# Designing a nanobody against Giardia macrophage migration inhibitory factor

The target is macrophage migration inhibitory factor from the intestinal parasite Giardia intestinalis. The site is a mostly helical surface that mixes charged and nonpolar side chains.

Target sequence: MAYAHITLSHEFPIIEMDDFIKCTTQAICDATGKPEAYILVTASRENFVAGLLPQSQIFVQLTIVGVDDPFRSEQISKFICRRLLLYKKELASSQVNIVITYKPRGTLCVCGNQV

Starting nanobody (VHH): QVQLVESGGGLVQAGGSLRLSCAASGRSVSSYHIGWYRQAPGKQRELVAAITNDDITNYGDFVKGRFTISRGNAKNTVYLQMNSLSVEDTAVYYCAAKDGEDEGGSLFAPSSLQYWGQGTQVTVSS

Computed backbone of the complex, before any changes:
């Protein structure tokens, strides 16, 4: 199981949010090797206040049920970033920030049942 | 159109190494997303390693840092360096490609690949 919430700046160019979520879900499937049925993606828009340079425009919070693996985390991060940069050519990779959190089996539930 | 031919498979002892080659004819390998897949008897094909047309790499969970994918544009070839092999790595290894301009759908799911090689057998003995 994996879950991602994607926070976008208001100026990030998306025509259809459902299409963005579907494409991003497929990118997470490719990056993690997990079936699409095990991936949930949500997205929202927010105001980003300056704190990093260059200023961030996309923040990805990805939660994976499993054991932390730094090599895997780097691979996943690079692949997701690549897919997101296709939406805006002026976007620098430093404006895409990704955090990956690993949770033990049994911490994600479907219909009230642990998975 | 591209044709893909795998080579470099064979018999190797556990703990050993092999280097697989995927030679392309036709268009340059840099025009494609290219991956290595494997299939053991009775199992489905699974991703081993992939490289996008712009050199972003990905690996299956079971690889755990043991394998490295690379692209040699001068020889129009994609390589898989396989180290620390174990008996669980025994399978037929396939090279496959998707047009690099095609960013739709999954890039690496087996059903999304457009061109397949015929495969090369890797057998790891204990």

All structures and binding effects here are computed predictions, not experimental measurements. Numbering runs sequentially along each chain and follows no antibody scheme. Residues belong to the binder unless marked as the target's.

At the start, the CDR2 loop meets target Arg82 through Thr52, Asn53, Asp54 and Ile56, and target Arg72 through Asn58 and Tyr59. In CDR3, Glu103 pairs with target Arg82, while Ser106, Leu107 and Phe108 hydrogen-bond to target Asp30. Ile56, Leu107 and Phe108 rest against target Phe79. Each step alters the working design, meaning the best one so far.

## CDR2 and its neighbouring loops

Step 1. Should leucine in place of Tyr32 and aspartate in place of Asn53 go into affinity maturation?

Prediction: No; they seem to undermine binding severely. Tyr32 in CDR1 has no steady target contact, whereas Asn53 hydrogen-bonds to target Arg82. Aspartate might seem a natural partner for arginine, but the variant cannot be placed reliably on the target, and the contacts do not explain why.

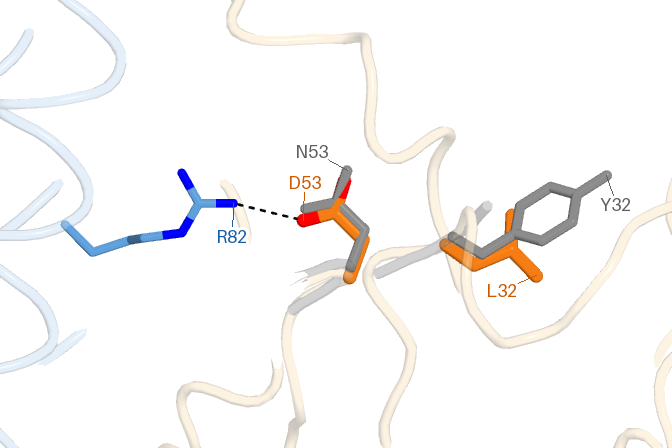
Aspartate in place of Asn53 and leucine in place of Tyr32, with old side chains gray, new ones orange and target Arg82 blue. Dashes in these pictures mark polar contacts in a single prediction; only those that persist from model to model count as bonds in the text.

Step 2. How would tyrosine in place of Ile56, isoleucine in place of Asn58 and arginine in place of Glu101 change the interaction?

Prediction: They would strengthen it greatly, and all three enter the working design. Tyr56 keeps the contacts with target Phe79 and Arg82 and also reaches target Lys78. Ile58 trades hydrogen bonds to target Asp30 and Arg72 for packing against target Asp30, Ala31 and Phe79. Position 101 in CDR3 makes no lasting contact in either form.

Nearby, Thr52 gains contact with target Phe79, Asp54 stops packing against target Arg82, and framework Asp61 loses its salt bridge to target Arg72. Better burial of nonpolar surface may outweigh these losses, though no single replacement can be credited.

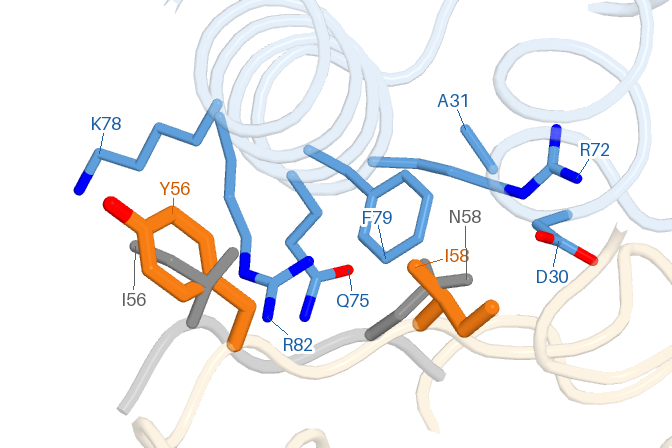
Isoleucine in place of Asn58 and tyrosine in place of Ile56, with target Asp30, Ala31, Lys78, Phe79 and Arg82.

Step 3. Is binding gained or reduced with isoleucine in place of Tyr56, asparagine in place of Ile58 and leucine in place of Asp99?

Prediction: Sharply reduced, with no dependable binding geometry. Asp99 in CDR3 has no stable contact, so undoing the packing of Tyr56 and Ile58 around target Phe79 is a plausible cause.

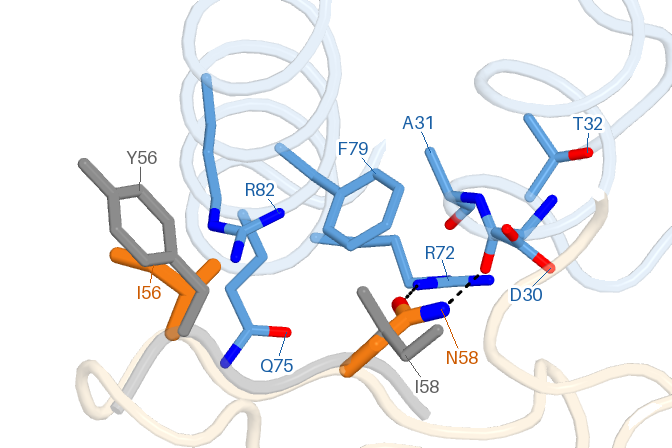
Asparagine in place of Ile58 and isoleucine in place of Tyr56, with target Ala31, Phe79 and Arg82.

Step 4. What happens to predicted affinity with phenylalanine in place of Asp54 and proline in place of Tyr56?

Prediction: It falls steeply, and the complex becomes uncertain. Phenylalanine cannot reproduce the salt bridge from Asp54 to target Arg82. Proline removes the tyrosine ring and may also distort the CDR2 backbone.

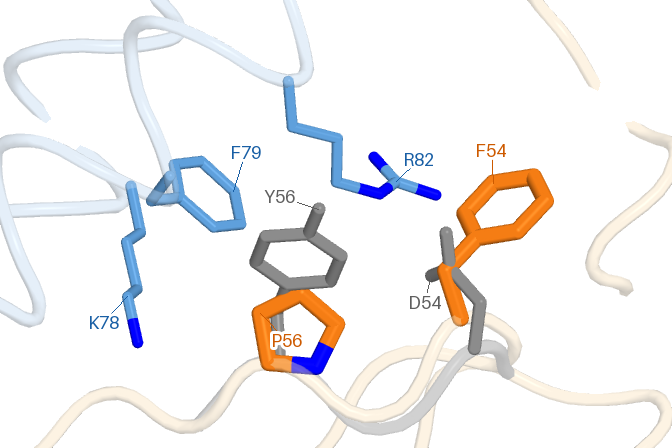
Proline in place of Tyr56 and phenylalanine in place of Asp54, overlaid on the earlier pose with target Lys78, Phe79 and Arg82.

Step 5. Could serine in place of Asp54 and phenylalanine in place of Ile58 cost the binder some grip?

Prediction: Yes, the grip loosens greatly, leaving no convincing fit. Serine lacks the charge that pairs with target Arg82, and phenylalanine may be too bulky for the space beside target Ala31 and Phe79. Either could be responsible.

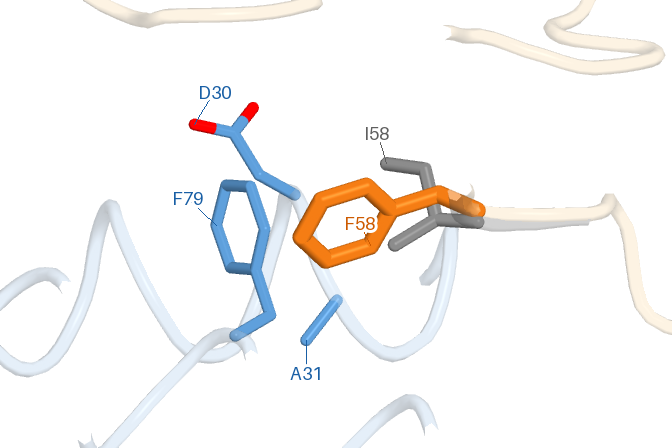
Phenylalanine in place of Ile58, overlaid on the earlier pose with target Asp30, Ala31 and Phe79.

## Across CDR2 and CDR3

Step 6. Should aspartate in place of Tyr59 and arginine in place of Lys98 go into affinity maturation?

Prediction: Yes; they seem to boost binding, and both join the working design. Where Tyr59 leans on target Gln75, Asp59 hydrogen-bonds to it, and its backbone bonds to target Arg72. Asp61 regains its salt bridge to target Arg72, and Asp54 its packing against target Arg82. A small acceptor may suit this polar patch. Position 98 has no steady contact, but an indirect contribution is possible.

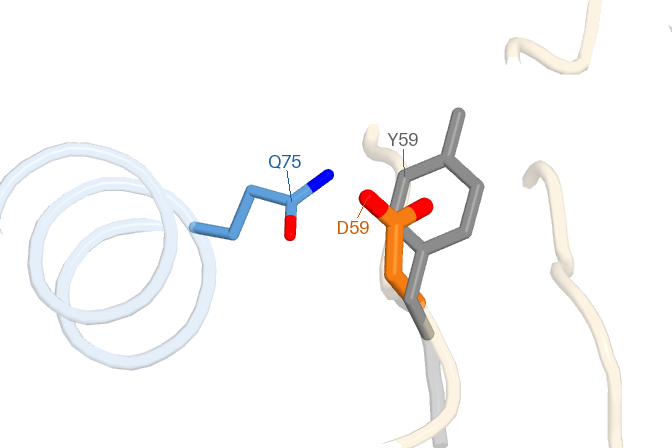
Aspartate in place of Tyr59, with target Gln75.

Step 7. How would valine in place of Tyr56 and arginine in place of Phe108 change the interaction?

Prediction: They would weaken it severely, and no reliable complex emerges. Both original rings lie against target Phe79. Valine has less reach, and arginine brings charge to a nonpolar contact, so both may fit poorly.

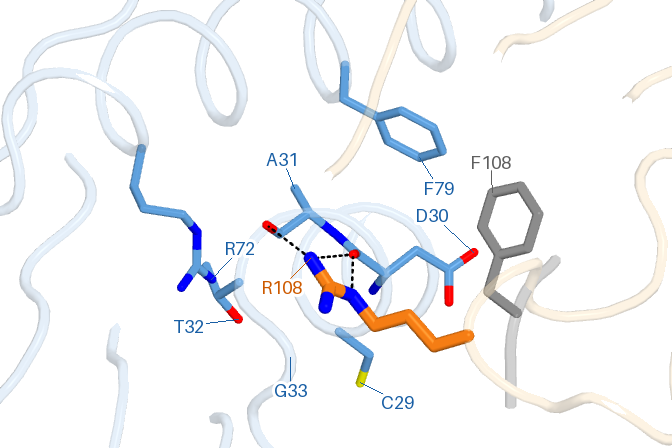
Arginine in place of Phe108, with target Asp30, Ala31 and Phe79.

Step 8. Is binding gained or reduced with threonine in place of Tyr56, tyrosine in place of Thr57 and serine in place of Ile58?

Prediction: Greatly reduced. Thr56 keeps the same partners, Ser58 hydrogen-bonds to the backbone of target Asp30 and Ala31, and Asp59 gains a salt bridge to target Arg72. However, positions 57 and 59 lose their hydrogen bonds to target Gln75, and Leu107 leaves target Phe79. The new polar contacts apparently cannot offset those losses and the smaller side chains at 56 and 58.

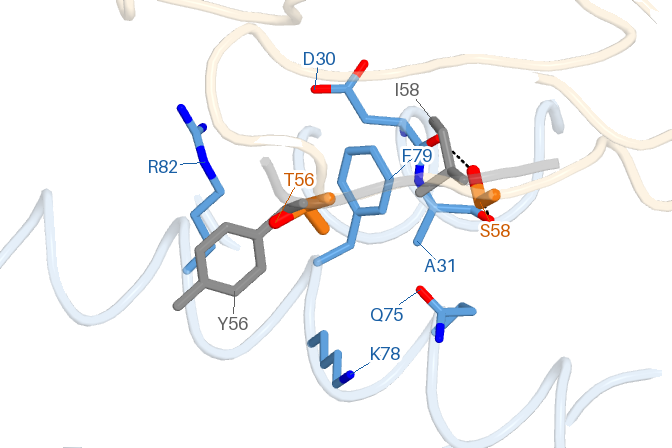
Serine in place of Ile58 and threonine in place of Tyr56, with target Asp30, Ala31, Gln75 and Phe79.

Step 9. How does predicted affinity respond to arginine in place of Tyr56, tyrosine in place of Asp59 and histidine in place of Gly104?

Prediction: It drops sharply, and the binder's position is unresolved. Arg56 may be repelled by target Lys78 and Arg82, while Tyr59 probably forfeits the hydrogen bond to target Gln75. Gly104 has no steady contact to lose.

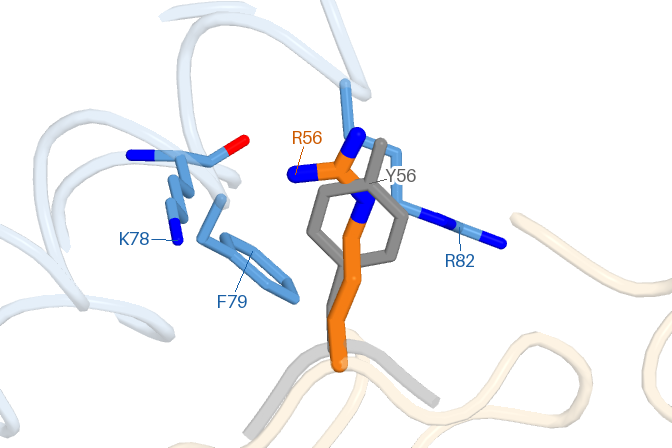
Arginine in place of Tyr56, overlaid on the earlier pose with target Lys78, Phe79 and Arg82.

Step 10. Could glycine in place of Asp59 and aspartate in place of Glu103 cost the binder some grip?

Prediction: Yes, the grip loosens. Asp103 preserves the salt bridge to target Arg82 and the contact with target Leu86. Gly59 only grazes target Ala31, Arg72 and Gln75, so its lost hydrogen bonds are the likelier cause.

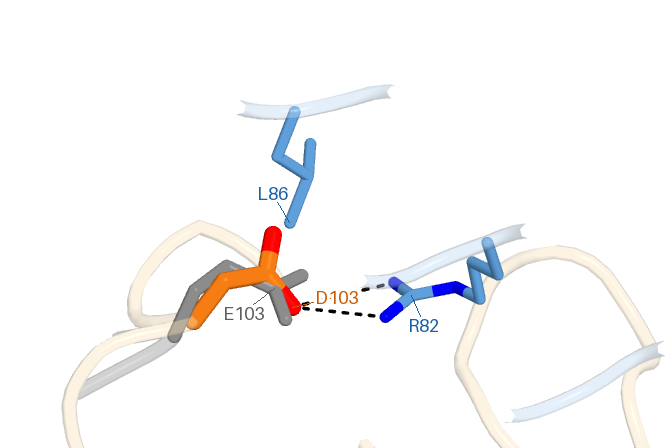
Aspartate in place of Glu103, with target Arg82 and Leu86.

Step 11. Should threonine in place of Ser106 go into affinity maturation?

Prediction: Yes; it seems to improve binding, and the working design takes it on. The serine's hydrogen bond to target Asp30 gives way to packing against target Gln26, plausibly helped by threonine's extra methyl group. Elsewhere, the Asp59 backbone gains a hydrogen bond to target Gln75, Tyr56 slips off target Phe79, and the Asp61 salt bridge is lost.

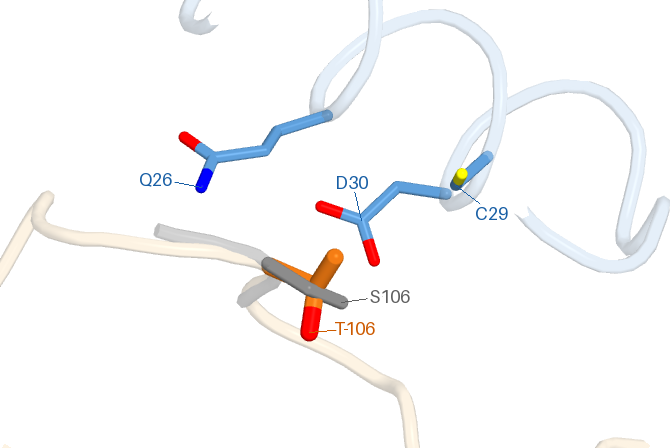
Threonine in place of Ser106, with target Gln26, Cys29 and Asp30.

Step 12. How would aspartate in place of Tyr56 and glutamate in place of Thr106 change the interaction?

Prediction: They would weaken it greatly, with no trustworthy bound arrangement. Aspartate complements the charge of target Lys78 and Arg82 but lacks a ring to lay against them. Glu106 may also be repelled by target Asp30.

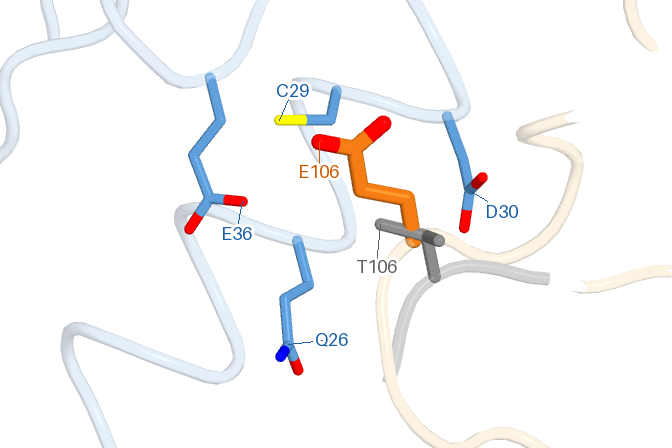
Glutamate in place of Thr106, overlaid on the earlier pose with target Gln26, Asp30 and Glu36.

## The surface from target Arg82 to Asp30

Step 13. Is binding gained or reduced with phenylalanine in place of His33 and arginine in place of Thr52?

Prediction: Heavily reduced, and the fit is uncertain. His33 in CDR1 merely brushes target Arg82, while Thr52 sits against target Phe79 and Arg82. A long, positive side chain at 52 could cause both crowding and repulsion.

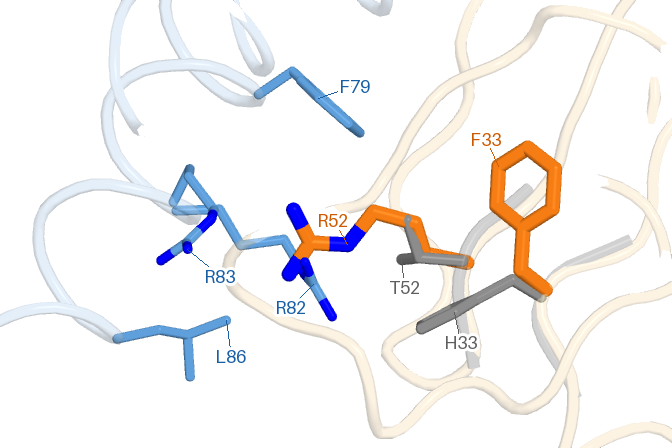
Arginine in place of Thr52 and phenylalanine in place of His33, overlaid on the earlier pose with target Phe79, Arg82 and Arg83.

Step 14. What happens to predicted affinity with phenylalanine in place of both Thr106 and Leu107, and tyrosine in place of Leu113?

Prediction: It falls a long way. Phe106 reaches target Cys29 and Glu36 as well as Gln26. Phe107 keeps leucine's contacts and adds packing against target Asp30, while position 113 remains without a steady partner. The Asp61 salt bridge returns, but Thr52 loses target Phe79. These contacts do not readily explain so large a drop.

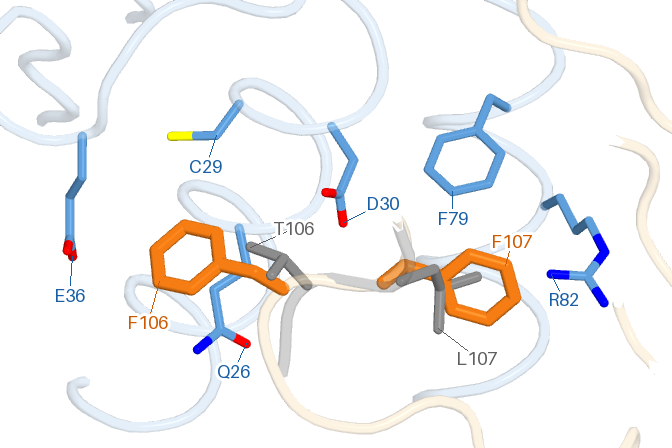
Phenylalanine in place of Leu107 and Thr106, with target Gln26, Cys29, Asp30, Glu36 and Phe79.

Step 15. Could lysine in place of Asp54 cost the binder some grip?

Prediction: Yes, the grip loosens drastically, and no credible placement remains. This lone replacement reverses the charge of a salt-bridge partner of target Arg82, probably turning attraction into repulsion.

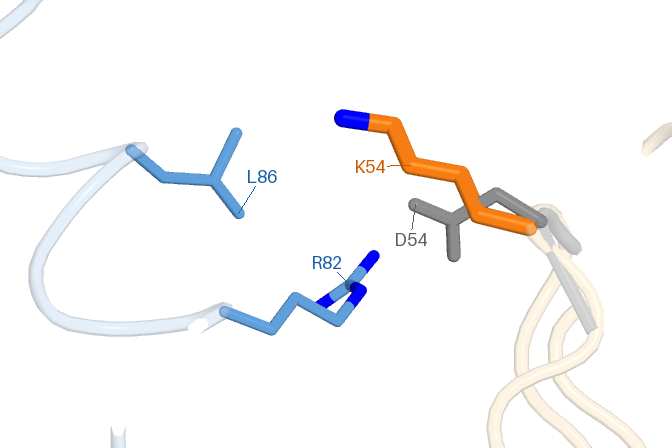
Lysine in place of Asp54, overlaid on the earlier pose with target Arg82 and Leu86.

Step 16. Should aspartate in place of Ile58 go into affinity maturation?

Prediction: No; it seems to undermine binding badly, leaving the complex ill-defined. Ile58 nestles against target Ala31 and Phe79. Aspartate would likely lose that nonpolar packing and bury a charge near target Asp30.

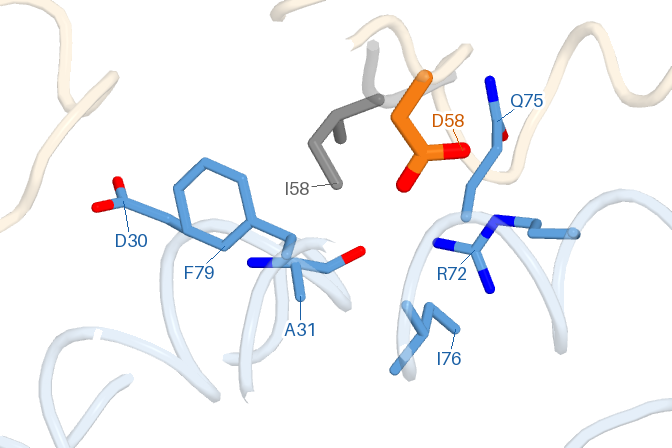
Aspartate in place of Ile58, overlaid on the earlier pose with target Asp30, Ala31 and Phe79.

Step 17. How would lysine in place of Leu107 and tyrosine in place of Phe108 change the interaction?

Prediction: They would weaken it sharply, with no clear binding mode. Both original residues cover target Phe79 while their backbones bond to target Asp30. An added charge or hydroxyl may be costly to bury there.

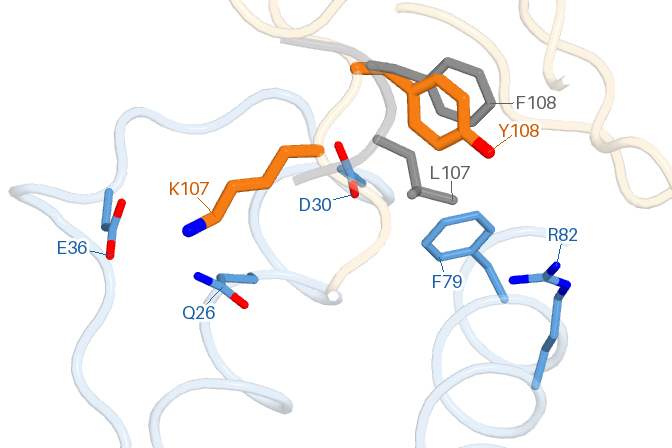
Lysine in place of Leu107 and tyrosine in place of Phe108, overlaid on the earlier pose with target Asp30 and Phe79.

Step 18. Is binding gained or reduced with histidine in place of both Thr106 and Leu107?

Prediction: Much reduced, and the variant cannot be positioned with confidence. Flat, polar histidine rings may substitute poorly for compact threonine at target Gln26 and nonpolar leucine at target Phe79.

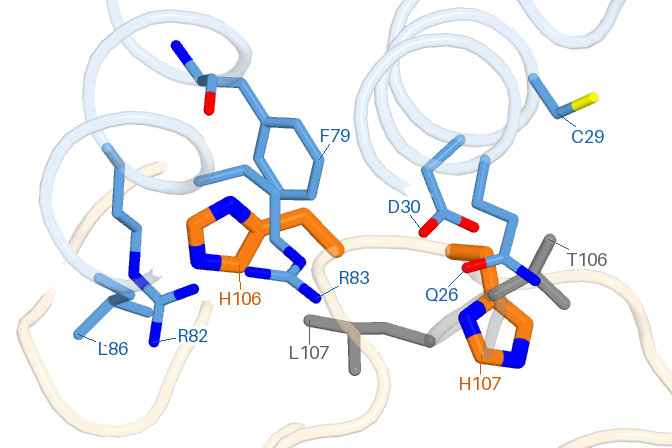
Histidine in place of Thr106 and Leu107, overlaid on the earlier pose with target Gln26, Asp30 and Phe79.

## The whole interface

The best design is the working design from step 11, carrying Tyr56, Ile58, Asp59, Arg98, Arg101 and Thr106. It is predicted to bind far better than the start, and its interface is modelled with confidence.

Final sequence: QVQLVESGGGLVQAGGSLRLSCAASGRSVSSYHIGWYRQAPGKQRELVAAITNDDYTIDGDFVKGRFTISRGNAKNTVYLQMNSLSVEDTAVYYCAARDGRDEGGTLFAPSSLQYWGQGTQVTVSS

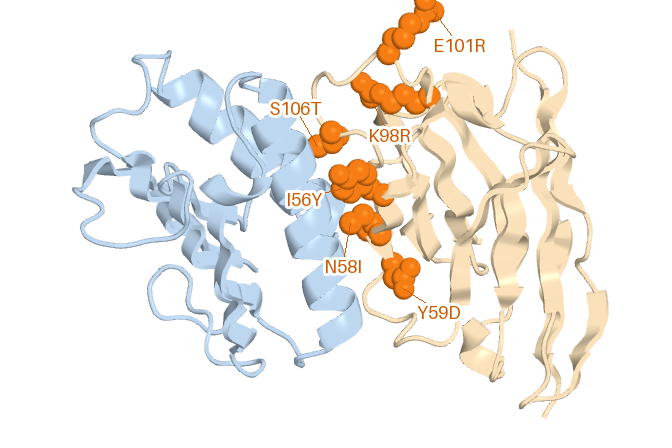
The final complex, with the target pale blue, the binder pale orange and side chains that differ from the start as orange spheres.

The predictions favor a nonpolar centre, with Thr52, Ile58, Leu107 and Phe108 around target Phe79. Beside it, they favor acidic residues at 54 and 103 for target Arg82, and tyrosine at 56 against target Lys78 and Arg82. Every variant replacing Tyr56 fares much worse, although each carries other changes too.

At the polar edges, they favor small hydrogen-bonding residues, Thr57 and Asp59, facing target Gln75, and threonine at 106 against target Gln26. The backbone at 107 and 108 holds target Asp30. Arg98 and Arg101 have no demonstrated role of their own.

The clearest things to avoid, each tested alone, are lysine at 54 and aspartate at 58. Combined replacements also suggest avoiding bulk at 52, 58 and 106, and charged or polar side chains at 107 and 108. Extra contacts alone do not ensure better predicted binding: size and charge need to suit the patch each side chain faces.